Mutating a nanobody against a bacterial DNA ligase

The target is DNA ligase from an Actinomycetes bacterium, possibly just one domain of it: MTEDKPAHEGEQLFTGLTFVLTGTLVDMTRADATALIEALGGKVSGSVSKKTSYVVAGAEAGSKLEKARQLGVAILTEDQFKELAKK

The starting binder is a nanobody, numbered sequentially rather than by an antibody scheme: QVQLVESGGGLVQAGGSLRLSCAASERSSSISNMGWFRQAPGKEREFVAAIQDIFDRPDYADSVKGRFTISRDNNKNTISLQMNSLKPEDTAVYYCAAVRRRRDSDGYDRYQHWGQGTQVTVSS

In silico complex, binder last:
Amino acid sequence: MTEDKPAHEGEQLFTGLTFVLTGTLVDMTRADATALIEALGGKVSGSVSKKTSYVVAGAEAGSKLEKARQLGVAILTEDQFKELAKK
Amino acid sequence: QVQLVESGGGLVQAGGSLRLSCAASERSSSISNMGWFRQAPGKEREFVAAIQDIFDRPDYADSVKGRFTISRDNNKNTISLQMNSLKPEDTAVYYCAAVRRRRDSDGYDRYQHWGQGTQVTVSS
């Protein structure tokens, strides 16, 4: 009998989405946020591009936040990211 | 195609206020972000403020926080920028910009529609 735990399959909240993390998060580390994004089927990239879905901006966000503003990539606060991840 | 029309620019003394408006020719369902950029003589165009479709959240450059307020109407076809406590440093041509909706990662989610600009001049 082969059964997998159905936590990260098919219906994953972040399937097809690419995130960039910038700045310092309050309630979690970047590693925690990365793990959460990947558990929900998303990807984390080190740089902002036209294909980036969201930038999650913590305190003292730097050049990645500025790039997101220039490109028009959606920017989430940590609280908004957590709210998005609950769905 | 999206066409953007700005209005509301002008000459104002320092400490004064102006309200800019930008109307998009196309429906709100295809536009994910709208915002304002500005360009002063001899400087690069810089971000001022934007309002995002997701969470209807405004975002501001640090230089204008607390002084400028961006808003969007019920139809999401028009945004406004209320500019209070204006400073000579705010003198620039202000541009409205818009981004098409992007949820499927097709690579078109970027500011690609721009107005022709409206001059704001703040005298000391």

All structures and binding outcomes here are computer predictions, not measurements.

The first variant carries Q52M in the binder's CDR2, and its predicted hold on the target is looser. Q52 lies against the target's A74 and I75 and hydrogen-bonds to the I75 backbone. Methionine is similar in size but cannot donate that bond, which may be why the variant has no reliable placement. The starting design remains the template, the best so far and the base for the next mutation.

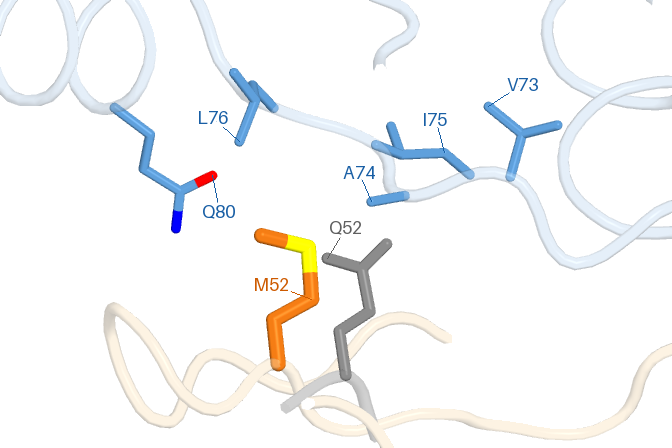
Q52M near the target's A74 and I75, with the old side chain gray, the new one orange and target residues blue. In every panel, a dashed line is a polar contact in that particular model; the description keeps to bonds found in a majority of the models.

Given P58R, also in CDR2, the binder is predicted to bind better. Neither proline nor arginine touches the target steadily here. In CDR3, the binder's R110 gains contact with the target's L71 and loses a like-charge encounter with its K50. The benefit may be indirect, since removing a proline frees the backbone. P58R joins the template.

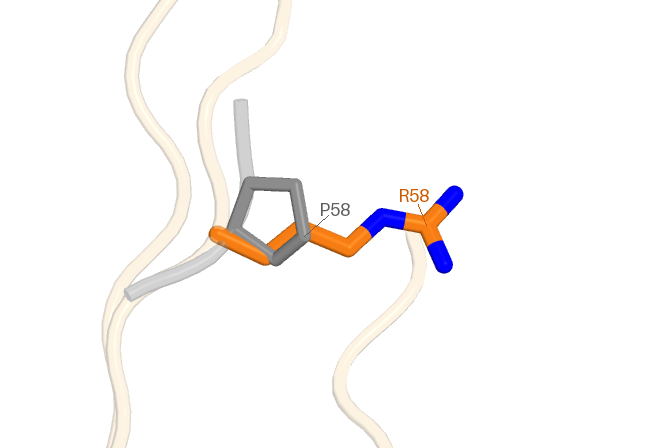
P58R, with no target residue close enough to be drawn.

With F55W in CDR2, predicted affinity falls sharply. F55 rests on the target's L76 and the helix residues Q80 and E83, whereas the tryptophan variant finds no dependable pose. The larger ring may not fit that surface, and the template keeps F55.

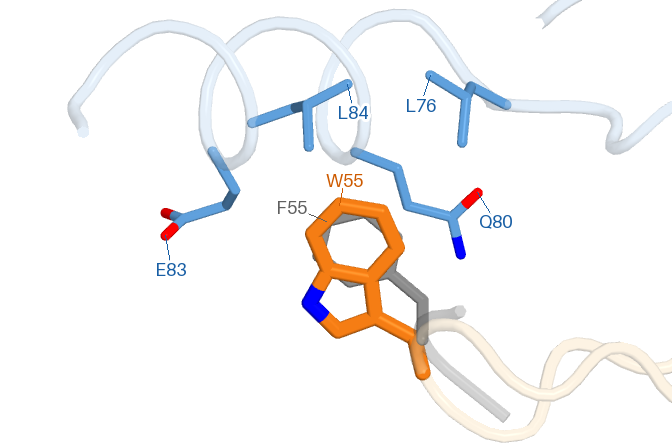
F55W beside the target's L76, Q80, E83 and L84.

Pairing D59Y in CDR2 with R110I in CDR3 makes the binder far inferior to the template in predicted binding. D59 forms a salt bridge with the target's R69, while R110 hydrogen-bonds to the backbone of the target's K50 and T52 and touches its L71 and V73. Both charges go at once, and the complex becomes uncertain, so this variant cannot apportion the blame. Neither mutation is kept.

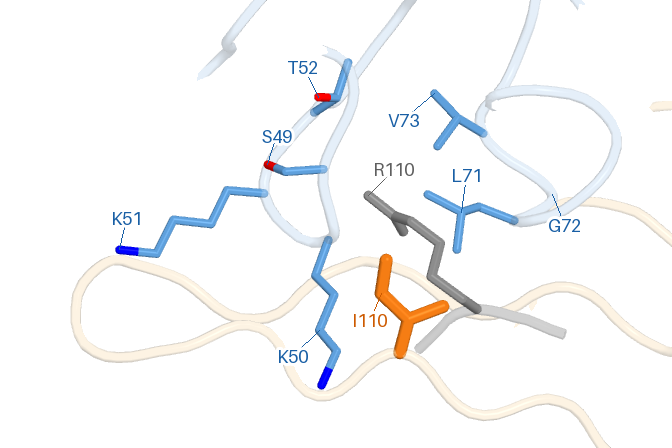
R110I, laid onto the template's pose, near the target's K50, T52, L71 and V73.

Following R57H in CDR2 and R110L in CDR3, computed affinity increases greatly. H57 keeps the arginine's contact with the target's I75 and adds a hydrogen bond to its Q80. L110 gives up the backbone hydrogen bonds and settles against the target's L71, G72 and V73. Leucine plausibly suits this nonpolar patch and takes a positive charge away from the target's K50, but the credit cannot be divided. Both mutations enter the template.

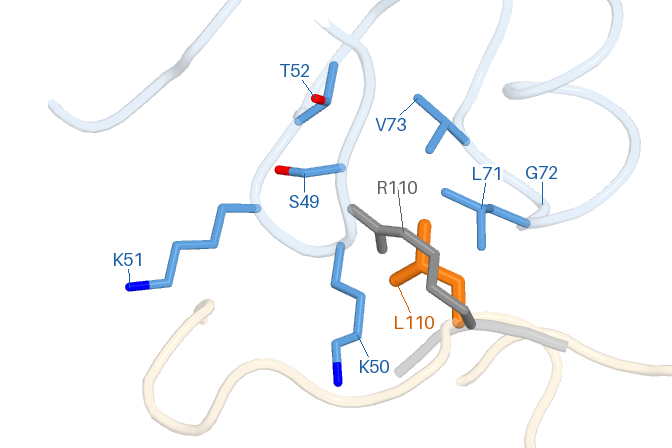
R110L near the target's K50, L71, G72 and V73.

With F55G and the CDR3 mutation V99Y, the modelled binder appears to bind much less tightly. Glycine loses the ring's contacts with the target's L76, Q80, E83 and L84. Y99 reaches the target's L71 as well as G72, and the binder's Y108 meets the target's L17, but the pose shifts. The binder's H57 and Y60 lose their hydrogen bonds to the target's Q80 and R69, respectively. New contacts evidently need not mean a better interface, and the pair is dropped.

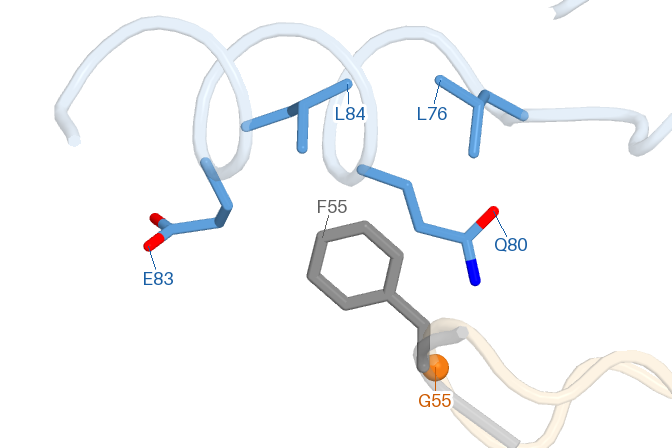
F55G beside the target's L76, Q80, E83 and L84.

The next mutation is I54V in CDR2, and the predicted grip loosens. The binder's I54 touches the target's Y54 and L76, while valine, one carbon smaller, reaches only the tyrosine. A little less buried nonpolar surface could account for this. The template is unchanged.

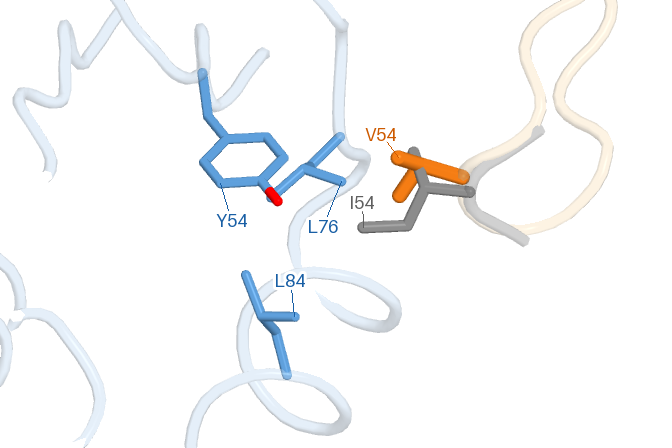
I54V near the target's Y54, L76 and L84.

A binder given Q52L is expected to bind far worse. Leucine could in principle cover the target's A74 and I75, but no trustworthy pose emerges. Like methionine, it offers nothing to the I75 backbone, which suggests that glutamine's amide matters more than its bulk. Q52 stays.

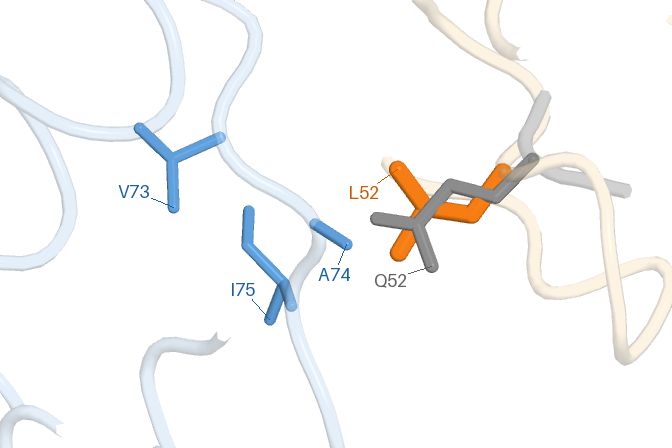
Q52L, laid onto the template's pose, beside the target's V73, A74 and I75.

With G107R in CDR3, predicted affinity stays about where it was. Neither residue makes lasting contact with the target, which probably explains why so large a change is tolerated. The binder's R102 gains a hydrogen bond to the backbone of the target's T52, without evident benefit, and the mutation is not carried forward.

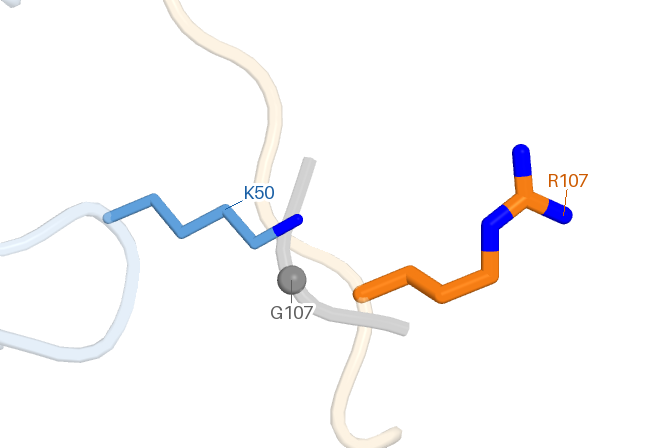
G107R and the target's K50.

D59Y alone leaves the binder far inferior to the template in computed binding. Tyrosine cannot replace the salt bridge to the target's R69, and the binder can no longer be placed with confidence. This mutation could therefore have been enough to sink the earlier pair, leaving R110I unjudged. D59 is retained.

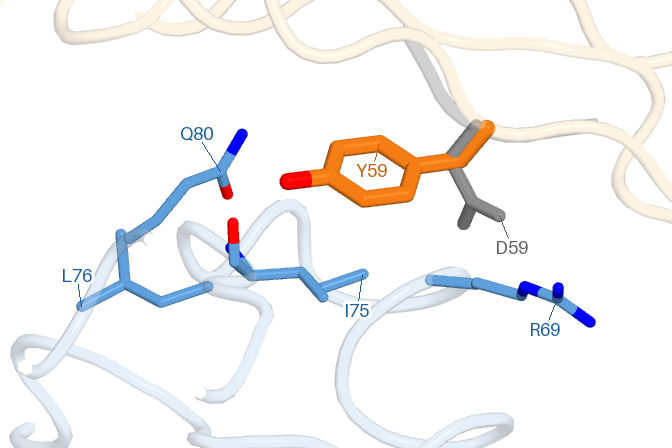
D59Y, laid onto the template's pose, near the target's R69 and I75.

After Y108A in CDR3, computed affinity decreases. Tyrosine and alanine both only graze the target's K50, so the contacts do not explain the loss. The ring might help shape the binder's loop, and the template keeps it.

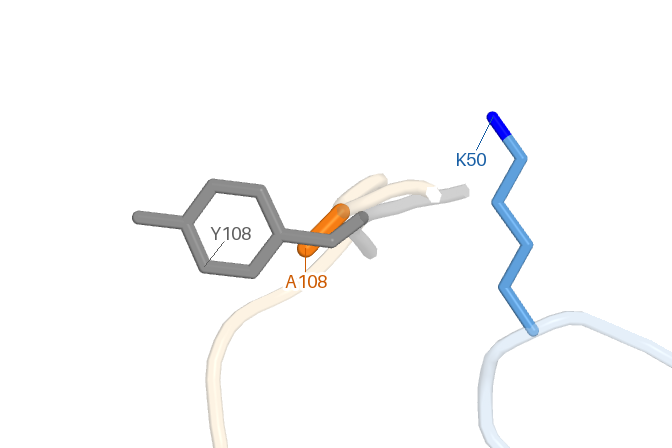
Y108A beside the target's K50.

With Q52M and F55L together, the binder appears in the prediction to bind far less tightly. The mutations remove both the amide that bonds to the target's I75 backbone and the ring spanning its L76, Q80, E83 and L84, and no convincing complex results. Because Q52M is unfavorable alone, we learn little about leucine at 55. Both are discarded.

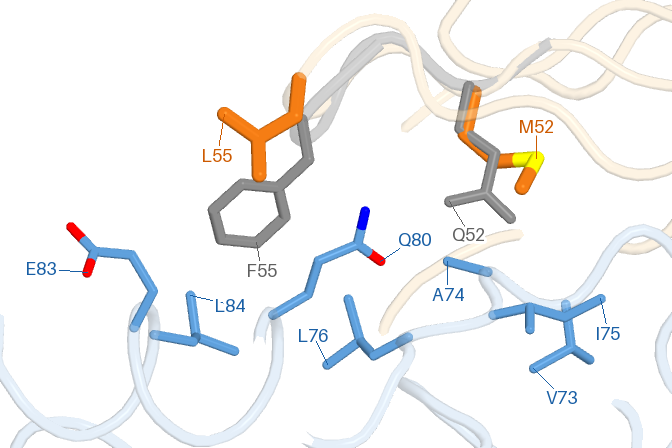
F55L and Q52M, laid onto the template's pose, near the target's A74, I75, L76, Q80, E83 and L84.

Now F55G comes alone, and the predicted hold is much looser. With no side chain to cover the target's L76 and the adjoining helix, the binder has no settled pose. Removing the ring is thus costly even without V99Y, and F55 remains.

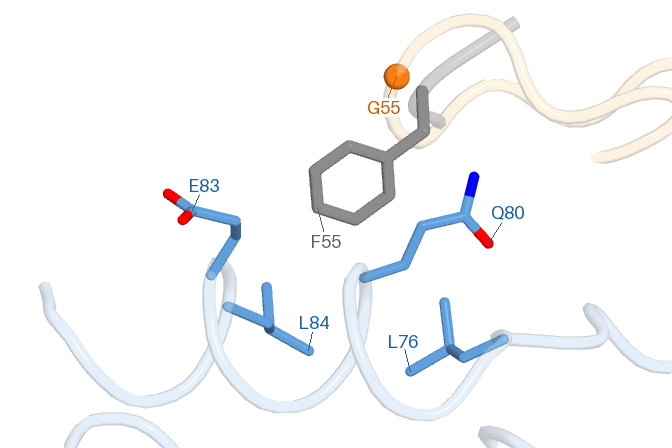
F55G next to the target's L76, Q80, E83 and L84.

If the binder receives Q52M and G107Q, it is predicted to bind much worse. G107 has no stable contact to lose, whereas Q52 holds the target's I75 backbone, and the variant's placement is unreliable. Since position 107 tolerates arginine and Q52M hurts by itself, methionine is the likelier cause. The template stands.

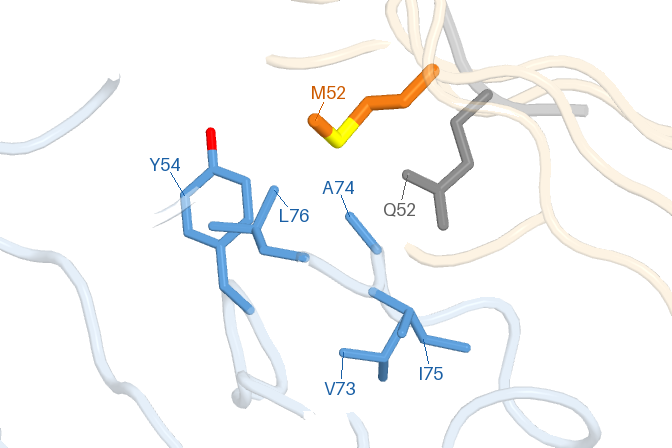
Q52M beside the target's V73, A74, I75 and L76.

With Q52D and I54L, predicted affinity drops steeply. The template uses these positions to touch the target's A74, I75, Y54 and L76, but the variant yields no credible pose. Aspartate is polar, yet it is shorter than glutamine and cannot normally donate a hydrogen bond. That fits the other results at 52, although this pair does not isolate it. Neither mutation is adopted.

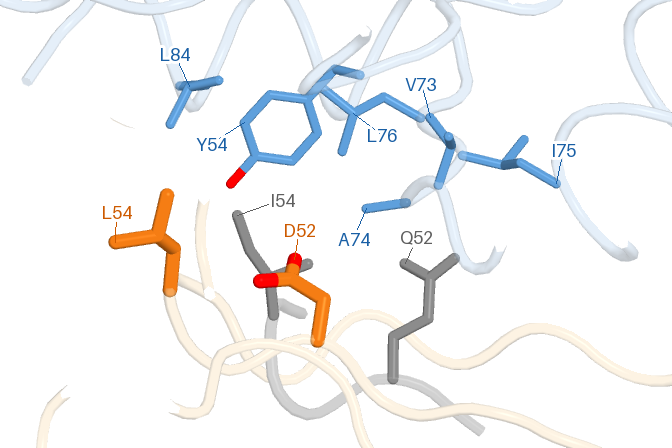
Q52D and I54L near the target's Y54, A74, I75 and L76.

Combining I54L with D109S in CDR3 makes the binder superior to the template in predicted binding. L54 keeps contact with the target's Y54 but not L76. S109 trades aspartate's salt bridge with the target's K50 for a hydrogen bond to the backbone of its L71, and the binder's L110 swaps packing against L71 for a backbone-to-backbone bond with it. The small serine may let CDR3 sit more snugly, though neither mutation is tested alone. Both go into the template. Notice that losing the L76 contact, as valine also does, need not be decisive, and that Q52D now looks the likelier problem in the previous pair.

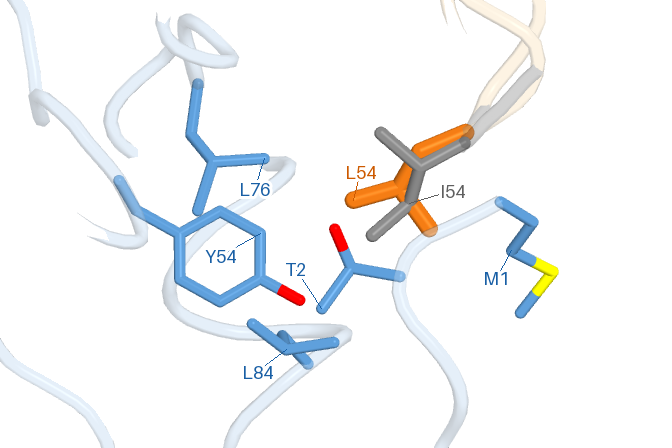
I54L near the target's Y54, L76 and L84.

Following N33H in CDR1, computed affinity increases. Asparagine only brushes the target's G72, while histidine hydrogen-bonds to that residue's backbone and rests against A74. A polar ring seems well suited to a loop offering exposed backbone beside a small nonpolar side chain. CDR3 also adjusts: the binder's R102 meets the target's S53 and its Y108 meets the target's K50 and K51, while its L110 loses the L71 backbone bond and the contacts with G72 and V73. N33H joins the template.

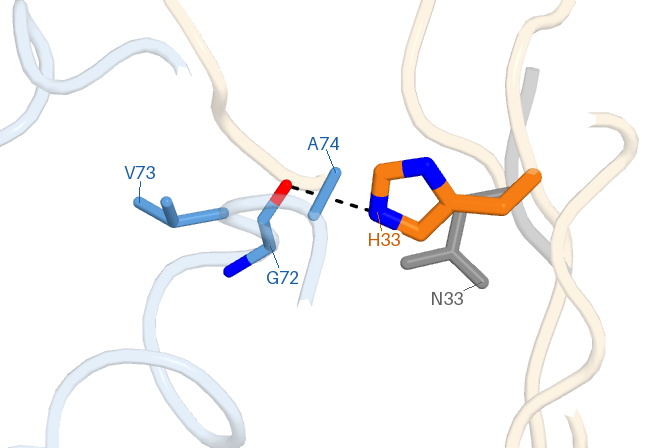
N33H beside the target's G72, V73 and A74.

With F55V, the modelled binder appears to bind much less tightly. Valine still touches the target's L76 and Q80 but falls short of E83 and L84. Taken with glycine and tryptophan, this suggests that size and shape matter here and that being hydrophobic is not enough. The template retains F55.

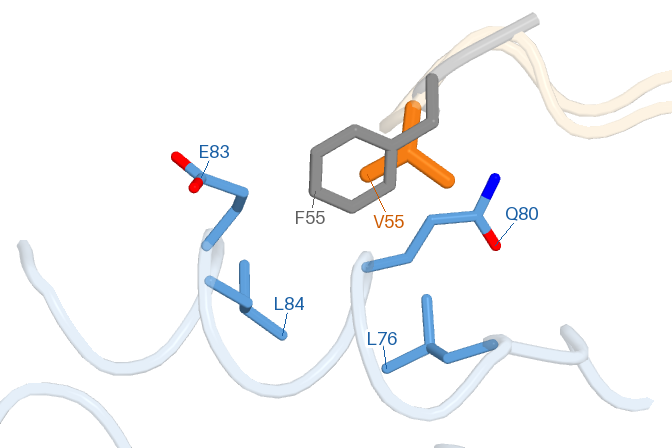
F55V beside the target's L76, Q80, E83 and L84.

The mutation D59H leaves the predicted hold far looser. Histidine abandons the target's R69 and leans on its I75, and the binder's H57 gains a hydrogen bond to the I75 backbone. These contacts apparently cannot repay the lost salt bridge. As with tyrosine, the missing negative charge is the simplest explanation, and the mutation is not kept.

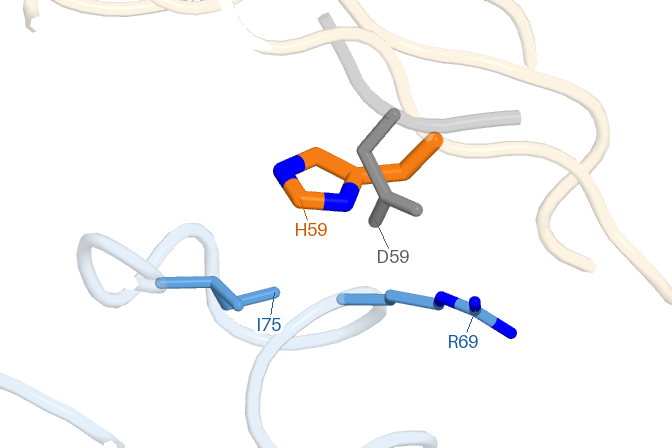
D59H near the target's R69 and I75.

The best design overall carries N33H, I54L, R57H, P58R, D109S and R110L. It has a confidently modelled interface and is predicted to bind far better than the start: QVQLVESGGGLVQAGGSLRLSCAASERSSSISHMGWFRQAPGKEREFVAAIQDLFDHRDYADSVKGRFTISRDNNKNTISLQMNSLKPEDTAVYYCAAVRRRRDSDGYSLYQHWGQGTQVTVSS

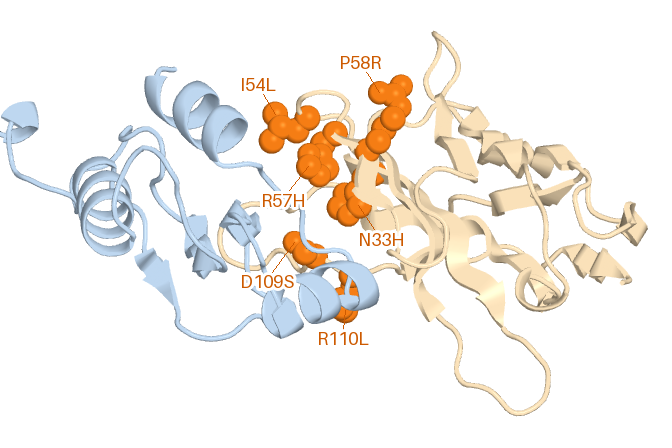
The final complex, with the target pale blue, the binder pale orange and side chains that differ from the start as orange spheres.

Against this target, the predictions favor keeping three CDR2 residues. The binder's Q52 supplies an amide for the target's I75 backbone, its F55 a ring sized to span the target's L76, Q80, E83 and L84, and its D59 a negative charge for the target's R69. The binder's framework residues F37, F47 and Y60 also hold the target's Q70 and R69, though they are never varied.

Around this core, the predictions favor histidine at binder position 33 for the target's G72 backbone, arginine over proline at 58, and tyrosine over alanine at 108. With the caution that they arrive in pairs, they also favor H57 for the target's Q80, L54 for the target's Y54, and the uncharged S109 and L110 between the target's K50 and L71. What to avoid is a nonpolar or probably an acidic residue at 52, a smaller or bulkier side chain at 55, valine at 54, and loss of the negative charge at 59.